Designing a minibinder for protein phosphatase 1 regulatory subunit 3D

Our target was protein phosphatase 1 regulatory subunit 3D, possibly just one domain of the full protein. The site was a patch where strands, a proline-rich loop and a short helix met, mixing aromatic and aliphatic side chains with a few polar ones.

The target sequence: PLQCLVPASPPPVEAADFGERLRRQLVCLERVTCSDLGISGTVRVLNLAFEKQVTVRYTFSGWRSVHEAVARWRGPAGAEGTEDVFAFGFPVPPFLLELGSRVHFALRYRVAGAEHWDNNDGCDYSLTCRNHALHMPRGECEESWIHFI

The starting binder, with 93 residues in three helices: DEERIRRILEEMKRILYNGVKRVISLYPGDEELLEYLFDQYIELEQEIFEVLMDDDPEEAEEKLDELIEKFNAFIEILNKLIRKEEEREEREQ

Structure prediction before any mutation:
């Protein structure tokens, strides 16, 4: 049921500036994919303390309502474990997929008493539903299904 | 067992889809209700996802038990809304 959702941008982990973004933000999306089970992805963080909390904040309504999924530690990364990888997942309810909802999300990393964000430089990360016909993407952040009500 | 849990969860997803879609069609102008319904629908789908992804059978069963209670409470609300609107329509002819 989620075969139509496509990330709006290439995986950040493959970009040349990934390391710089990670050092600046302390948390950065590696990649996100869509399957019939839902949306899943991985997150890279700087290993600053043992206690870490990584949360995905996501929305189907342009942030009018917000939902959270807790990411789980996957393992260390980088030289000598200077970074860690977390994995996350959340579903896209079938009725919302049918309505053509857009998915937006951002990452929150809490460590050593501080809070850090990766919100794709303010744009959010997003996935959009595509049917099998070729269409231009819908515009900006407005969701037409909200007027459905 | 894992197959039983999967069957229950798939049935829940089907019931949620049909129920929410139906109530939304019956109350098209009630923005506050629709916001509530979508919020609950998304949260229940998240809990279903969490049960599906849990590798620990004891944890999965515990989560399933809690989920069933929340699911049943929500379905009761949907059923009341459906009956209320059907009774209203019958009185109008």
């Amino acid at each position: 049921p989620l075969q139509c959702l496509v990330p709006a941008s290439p995986p950040p982990v493959e970009a040349a500036d990934f390391g710089e973004r990670l050092r600046r933000q302390l948390v950065c999306l590696e990649r996100v994919t869509c399957s019939d089970l839902g949306i899943s992805g991985t997150v890279r963080v700087l290993n600053l303390a043992f206690e870490k909390q990584v949360t995905v904040r996501y929305t189907f309504s342009g942030w009018r309502s917000v939902h959270e999924a807790v990411a789980r530690w996957r393992g260390p990364a980088g030289a000598e474990g200077t970074e860690d990888v977390f994995a996350f997942g959340f579903p896209v309810p079938p009725f919302l997929l049918e309505l053509g909802s857009r998915v937006h999300f951002a990452l929150r990393y809490r460590v050593a008493g501080a809070e850090h964000w990766d919100n794709n430089d303010g744009c959010d990360y997003s996935l959009t539903c595509r049917n099998h016909a070729l269409h231009m993407p819908r515009g900006e952040c407005e969701e037409s299904w909200i007027h459905f009500i | 067992d894992e197959e039983r849990i999967r069957r229950i969860l798939e049935e829940m997803k089907r019931i949620l889809y049909n129920g929410v879609k139906r109530v939304i069609s019956l109350y098209p102008g009630d923005e506050e209700l629709l916001e509530y319904l979508f919020d609950q629908y998304i949260e229940l789908e998240q809990e279903i996802f969490e049960v599906l992804m849990d590798d620990d059978p004891e944890e999965a069963e515990e989560k399933l038990d809690e989920l069933i209670e929340k699911f049943n409470a929500f379905i009761e609300i949907l059923n009341k809304l459906i009956r209320k609107e059907e009774e209203r329509e019958e009185r109008e002819q």

Every structure and binding outcome here came from computation, and none from experiment.

At the start, the binder's first helix lay against target P94, F95 and E98. Its second helix ran from target F95 and L96, past F60 and H67, to G89, F90 and P91. Each variant was built on the best design so far, which we call the baseline, and compared with it. All changes were to the binder.

1. We began with E31L, F38M and Y41F. Loop residue E31 had no lasting target contact. In the second helix, F38 rested on target F95, L96 and L99, while Y41 lay against P93, F95 and L96 and hydrogen-bonded to the F95 backbone. The variant was predicted to bind far worse, and no reliable complex emerged. Losing an aromatic ring and a hydroxyl around target F95 may have loosened the fit.

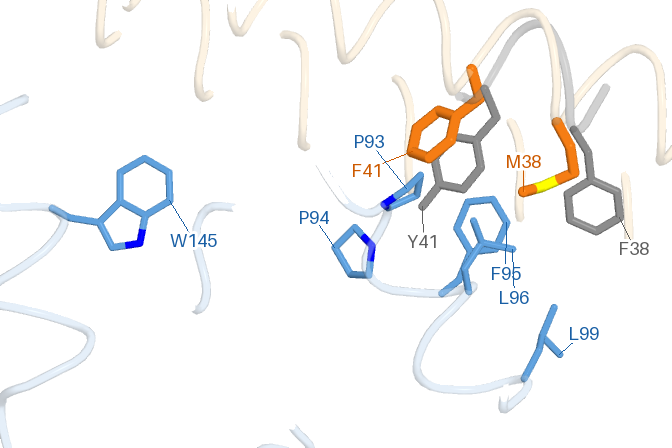
Y41F and F38M near target P93, F95 and L96, with old side chains in gray, new ones in orange and target residues in blue. Dashes in these pictures mark polar contacts in a single prediction; some don't hold up in repeat predictions, and the text doesn't count them.

2. Next came K21R, I42L and F49W. K21 touched target F95 and formed a salt bridge with E98, I42 sat against F60, H67 and L96, and F49 covered G89, F90 and P91. The predicted effect was strongly negative, with no convincing placement of the binder. Although the changes look conservative, leucine branches differently from isoleucine and tryptophan needs more room than phenylalanine, so shape may have mattered.

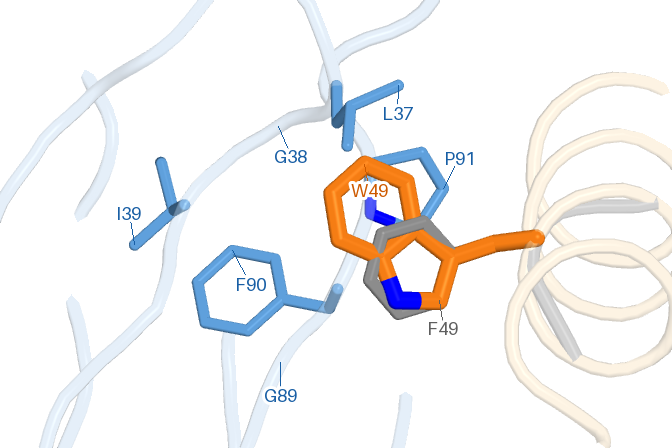
F49W near target G89, F90 and P91, with the variant laid onto the earlier pose.

3. This variant combined E31F, D39Q and F49S. E31 was free of the target, D39 grazed target S65 and H67, and F49 lay on the G89 to P91 stretch. The set was expected to reduce affinity sharply, and the docking became uncertain. Serine probably offered too little nonpolar surface to cover that stretch.

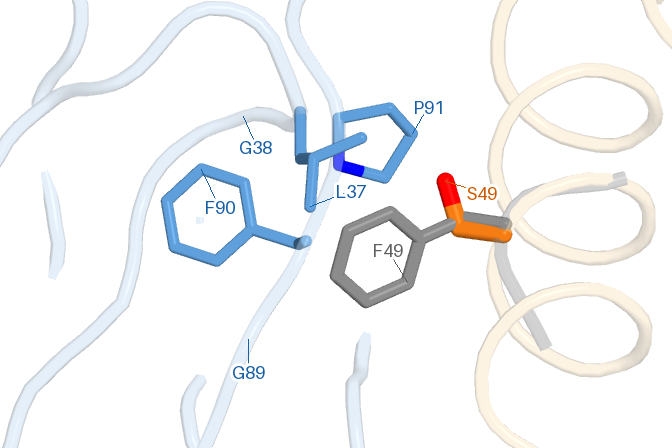
F49S beside target G89, F90 and P91, with the variant superimposed on the earlier pose.

4. We then tried L34F, D39E and I42L, all in the second helix. L34 had no regular partner, D39 brushed target S65 and H67, and I42 nestled against F60, H67 and L96. Binding was predicted to be much weaker, without a dependable pose. I42L recurred from variant 2, making it a suspect, though it was never tested alone.

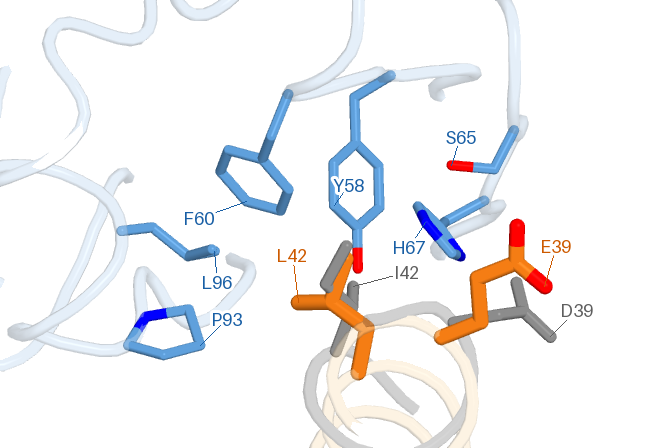
I42L and D39E near target F60, S65 and H67.

5. D39H, Y41W and I42S altered the middle of that helix, where D39 skimmed target S65 and H67, Y41 held P93, F95 and L96, and I42 met F60, H67 and L96. This variant was far inferior by the score. The binder adopted a different pose: W41 lay along target P91 to P94, S42 only grazed Y58 and P91, and H39 had no stable contact. Enlarging one side chain while shrinking its neighbor likely spoiled the original fit.

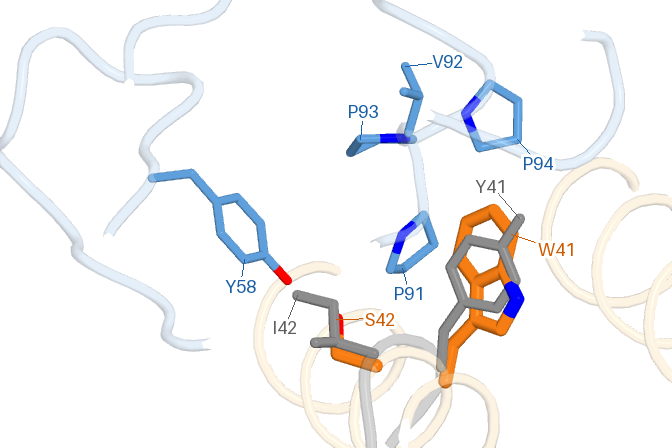
Y41W and I42S near target Y58 and P91 to P94, with the old binder laid onto the new pose.

6. The changes here were Y17F, L34R and I42N. Y17, in the first helix, leaned on target P94, F95 and E98 and hydrogen-bonded to E98. L34 had no consistent contact, and I42 occupied the F60, H67 and L96 patch. The variant was predicted to bind far more weakly, and no trustworthy pose was found. A polar asparagine plausibly suited that largely hydrophobic patch poorly.

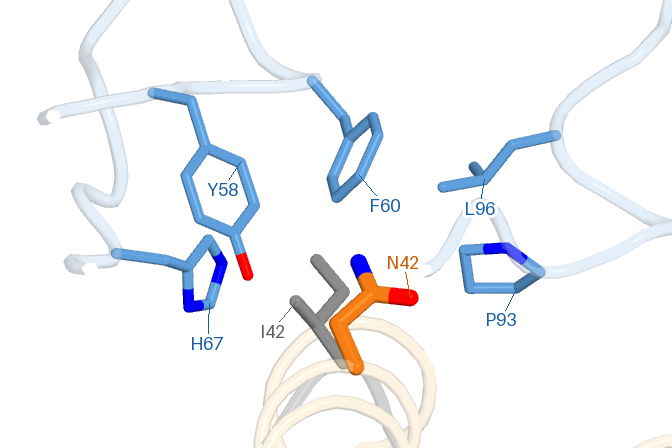
I42N near target F60, H67 and L96.

7. E35D, E43F and E45Q replaced three glutamates. E35 just reached target R64, E43 rested on and hydrogen-bonded to H67, and E45 lay on P93. The predicted effect was very negative. D35 and F43 made no lasting contact, Q45 sat on target P91, and binder Q46 gained F90. Binder Y17 and K21 both let go of target E98. Phenylalanine could not supply the hydrogen bond to H67, which may have contributed.

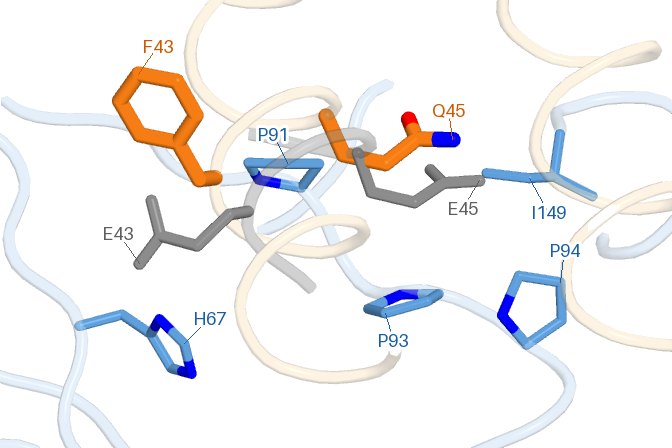
E45Q and E43F near target H67, P91 and P93.

8. Next were Y17F, E35Q and I42M. Y17 had engaged target P94, F95 and E98, E35 had brushed R64, and I42 had pressed on F60, H67 and L96. The variant was predicted to bind much worse and found no credible pose. Methionine kept position 42 hydrophobic, hinting that isoleucine's compact, branched shape mattered too, although Y17F could also have been responsible.

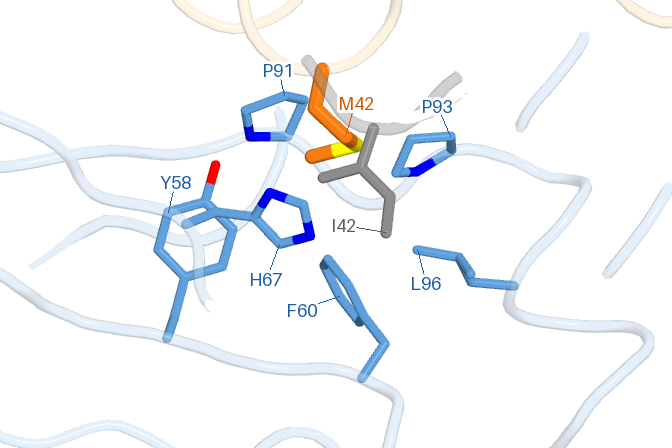
I42M among target F60, H67, P93 and L96.

9. In Y17L, L34F and E35D, the main contact residue was Y17, on target P94, F95 and E98. L34 had no steady partner and E35 only skimmed R64. These changes were expected to reduce affinity greatly. With no reliable complex to inspect, the cause stayed unclear.

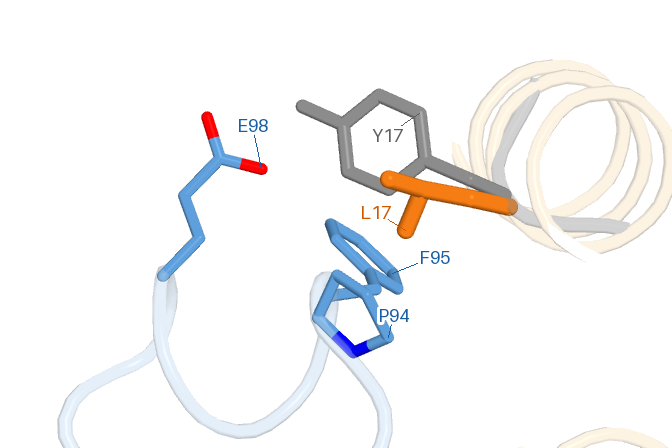
Y17L near target P94, F95 and E98, with the variant placed on the earlier pose.

10. We moved to Y17M, K21L and E31Y. Y17 and K21 both touched target F95 and made polar bonds to E98, while E31 had no regular contact. The variant proved far inferior by the score, and its placement was uncertain. Two nonpolar replacements may have left the charge on target E98 poorly accommodated.

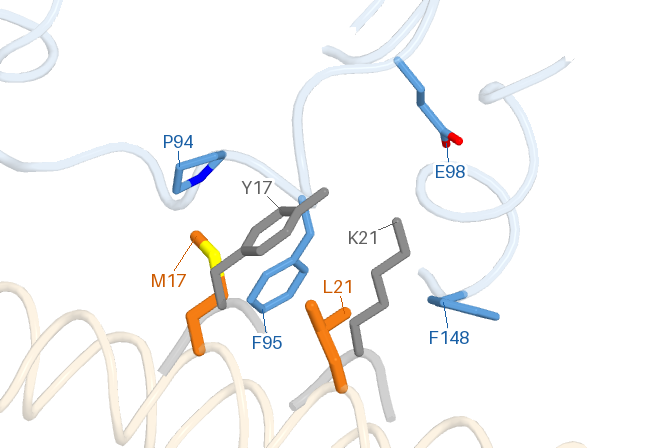
Y17M and K21L beside target P94, F95 and E98.

11. This variant carried E31R, E43F and F49K. E31 had no fixed partner, E43 hydrogen-bonded to target H67, and F49 covered G89, F90 and P91. It was predicted to bind far more weakly, with no convincing pose. Lysine's charge probably suited that nonpolar surface badly, and E43F again removed a hydrogen-bonding group. The baseline was still the starting design.

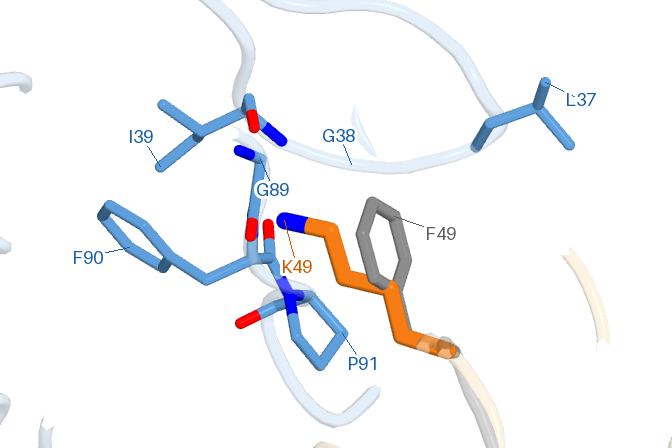
F49K near target G89, F90 and P91, with the variant overlaid on the earlier pose.

12. Then came Y17D, P28K and F49I. Y17 lay on target P94, F95 and E98, loop residue P28 had no lasting contact, and F49 sat on G89, F90 and P91. The variant was predicted to bind better, and all three changes entered the baseline. I49 kept the same partners, D17 touched only target P94, and K28 stayed free. The pose shifted, bringing binder K13 onto target L37 and binder F38 onto F60 and H67. F38 left target L99, and both the K21 salt bridge and the Y41 hydrogen bond disappeared, so neither bond was indispensable. A smaller but still hydrophobic residue at 49 may have let the helices settle differently, though no change could be credited alone.

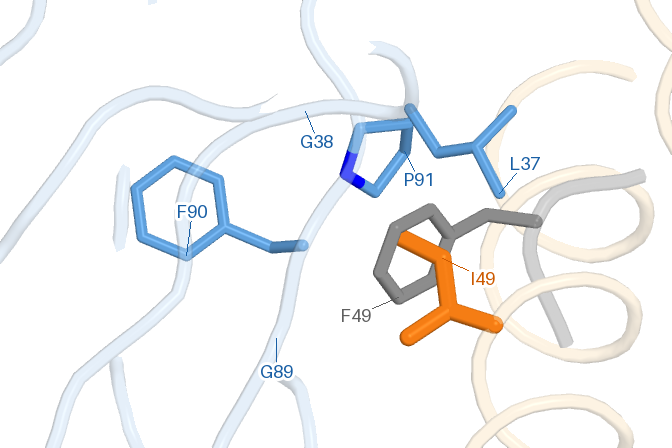
F49I against target G89, F90 and P91.

13. On that baseline we tried R6L, D39N and K84E. R6 grazed target L37, D39 grazed H67, and K84, in the third helix, had no regular contact. Predicted binding was essentially unchanged, so we kept the baseline. L6 and N39 made the same glancing contacts and E84 stayed free, suggesting that these side chains contributed little.

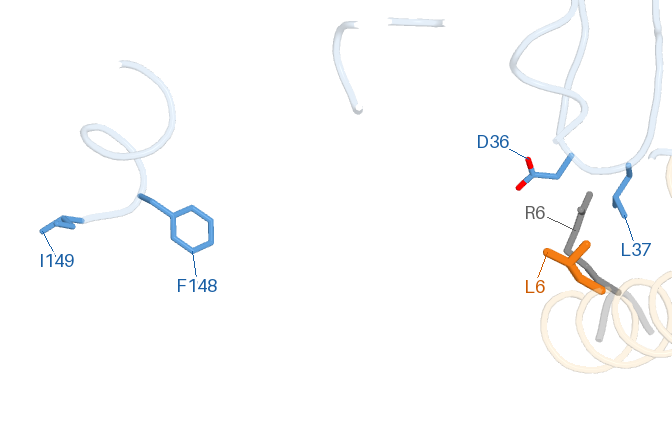
R6L near target D36 and L37.

14. The next set was V23F, E45A and F74L. Only E45 had a steady target contact, now with P91. The changes were expected to reduce affinity, and we dropped them. A45 still touched P91, while F23 and L74 stayed off the target. The pose shifted: binder M53 gained a backbone hydrogen bond to target R74, but binder K13, Y41 and I42 lost L37, F95 and P91, respectively. The changes at 23 and 74 may have disturbed how the binder's own helices packed.

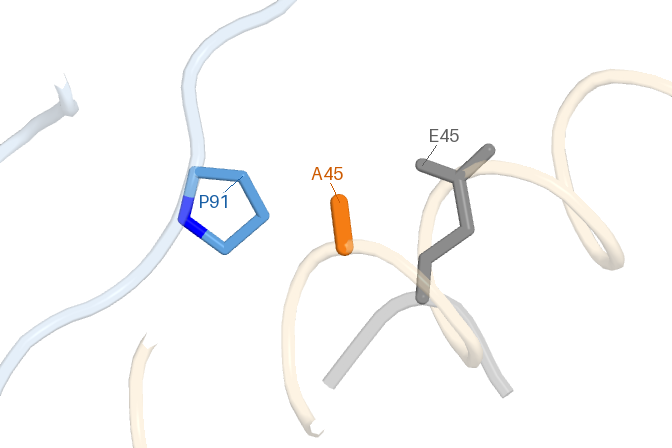
E45A beside target P91.

15. F38L, D39L and L52I followed. F38 spanned target F60, H67, P93, F95 and L96, D39 brushed H67, and L52 rested on L37. The variant was predicted to bind worse and was set aside. L38 no longer reached F60 or H67, whereas L39 and I52 kept their predecessors' contacts. Binder M53 gained target R72, and binder I42 lost P91. Leucine was probably too small to bridge the patch as the ring had.

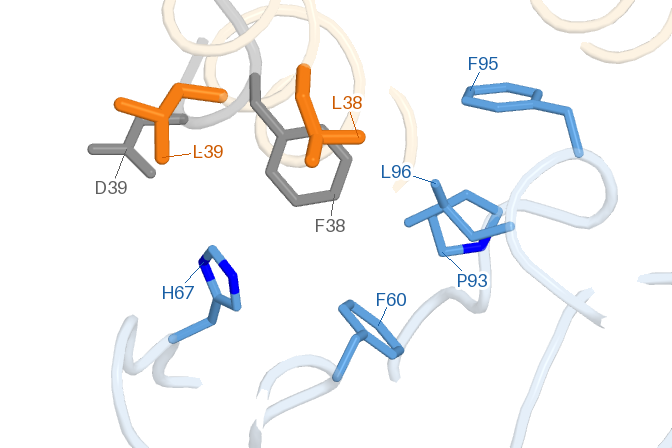
F38L and D39L near target F60, H67, F95 and L96.

16. We also tested E2Y, E35K and L52A. In the baseline, neither E2 nor E35 held a target contact, and L52 lay on target L37. This combination was expected to enhance affinity and became the baseline. Y2 stayed free, K35 brushed target F148, and A52 only skimmed L37. Binder R6, I48 and I49 now closed on L37, although the salt bridge from binder D54 to target R72 was lost. Trimming position 52 may have made room for its neighbors, but the three changes were not separated.

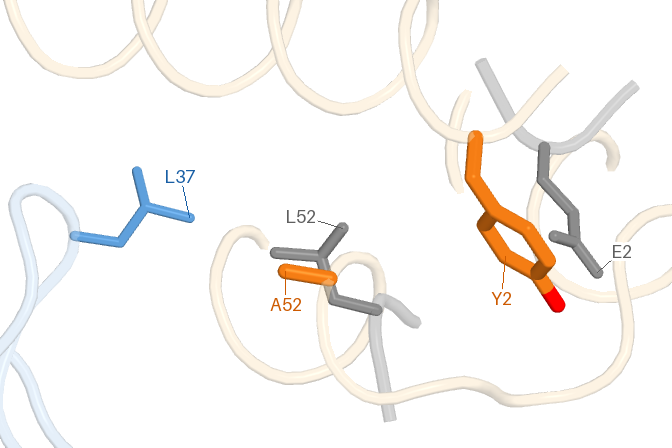
L52A and E2Y, shown with target L37.

Variant 16 was the best overall, carrying E2Y, Y17D, P28K, E35K, F49I and L52A. It was predicted to bind far better than the start, with a confidently modelled interface.

The final sequence: DYERIRRILEEMKRILDNGVKRVISLYKGDEELLKYLFDQYIELEQEIIEVAMDDDPEEAEEKLDELIEKFNAFIEILNKLIRKEEEREEREQ

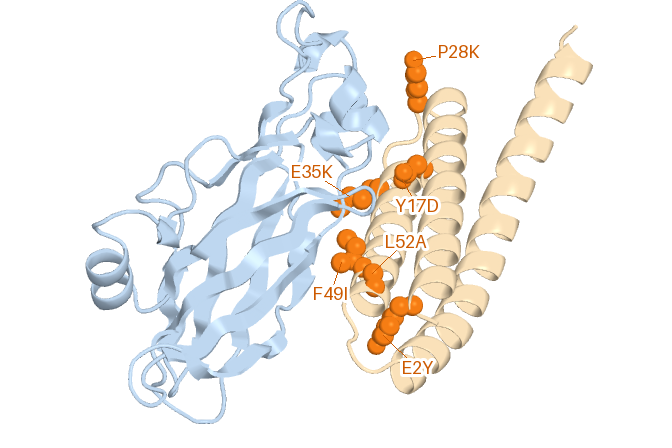
The final complex, with the target in pale blue, the binder in pale orange and side chains that differ from the start as orange spheres.

So what did this target want? The predictions favored a continuous hydrophobic face, centered on an aromatic F38 and a branched I42 against target F60, H67 and P93. Binder V20, K21, I24, F38 and Y41 surrounded target F95. Farther along, a medium-sized hydrophobic I49 covered target G89 to P91 and joined R6, E10, K13 and I48 around target L37, with a small alanine nearby at 52. Polar groups completed the fit: Q46 hydrogen-bonded to target Y58 and the E68 backbone, K21 again paired with E98, and the short D17 rested on P94.

The predictions disfavored every variant that replaced I42 or shrank F38. The same held for those that changed Y41, put phenylalanine at 43, placed tryptophan, serine or lysine at 49, or placed phenylalanine, leucine or methionine at 17. Because changes always came in groups, these were preferences inferred from combinations, and real binding remained untested.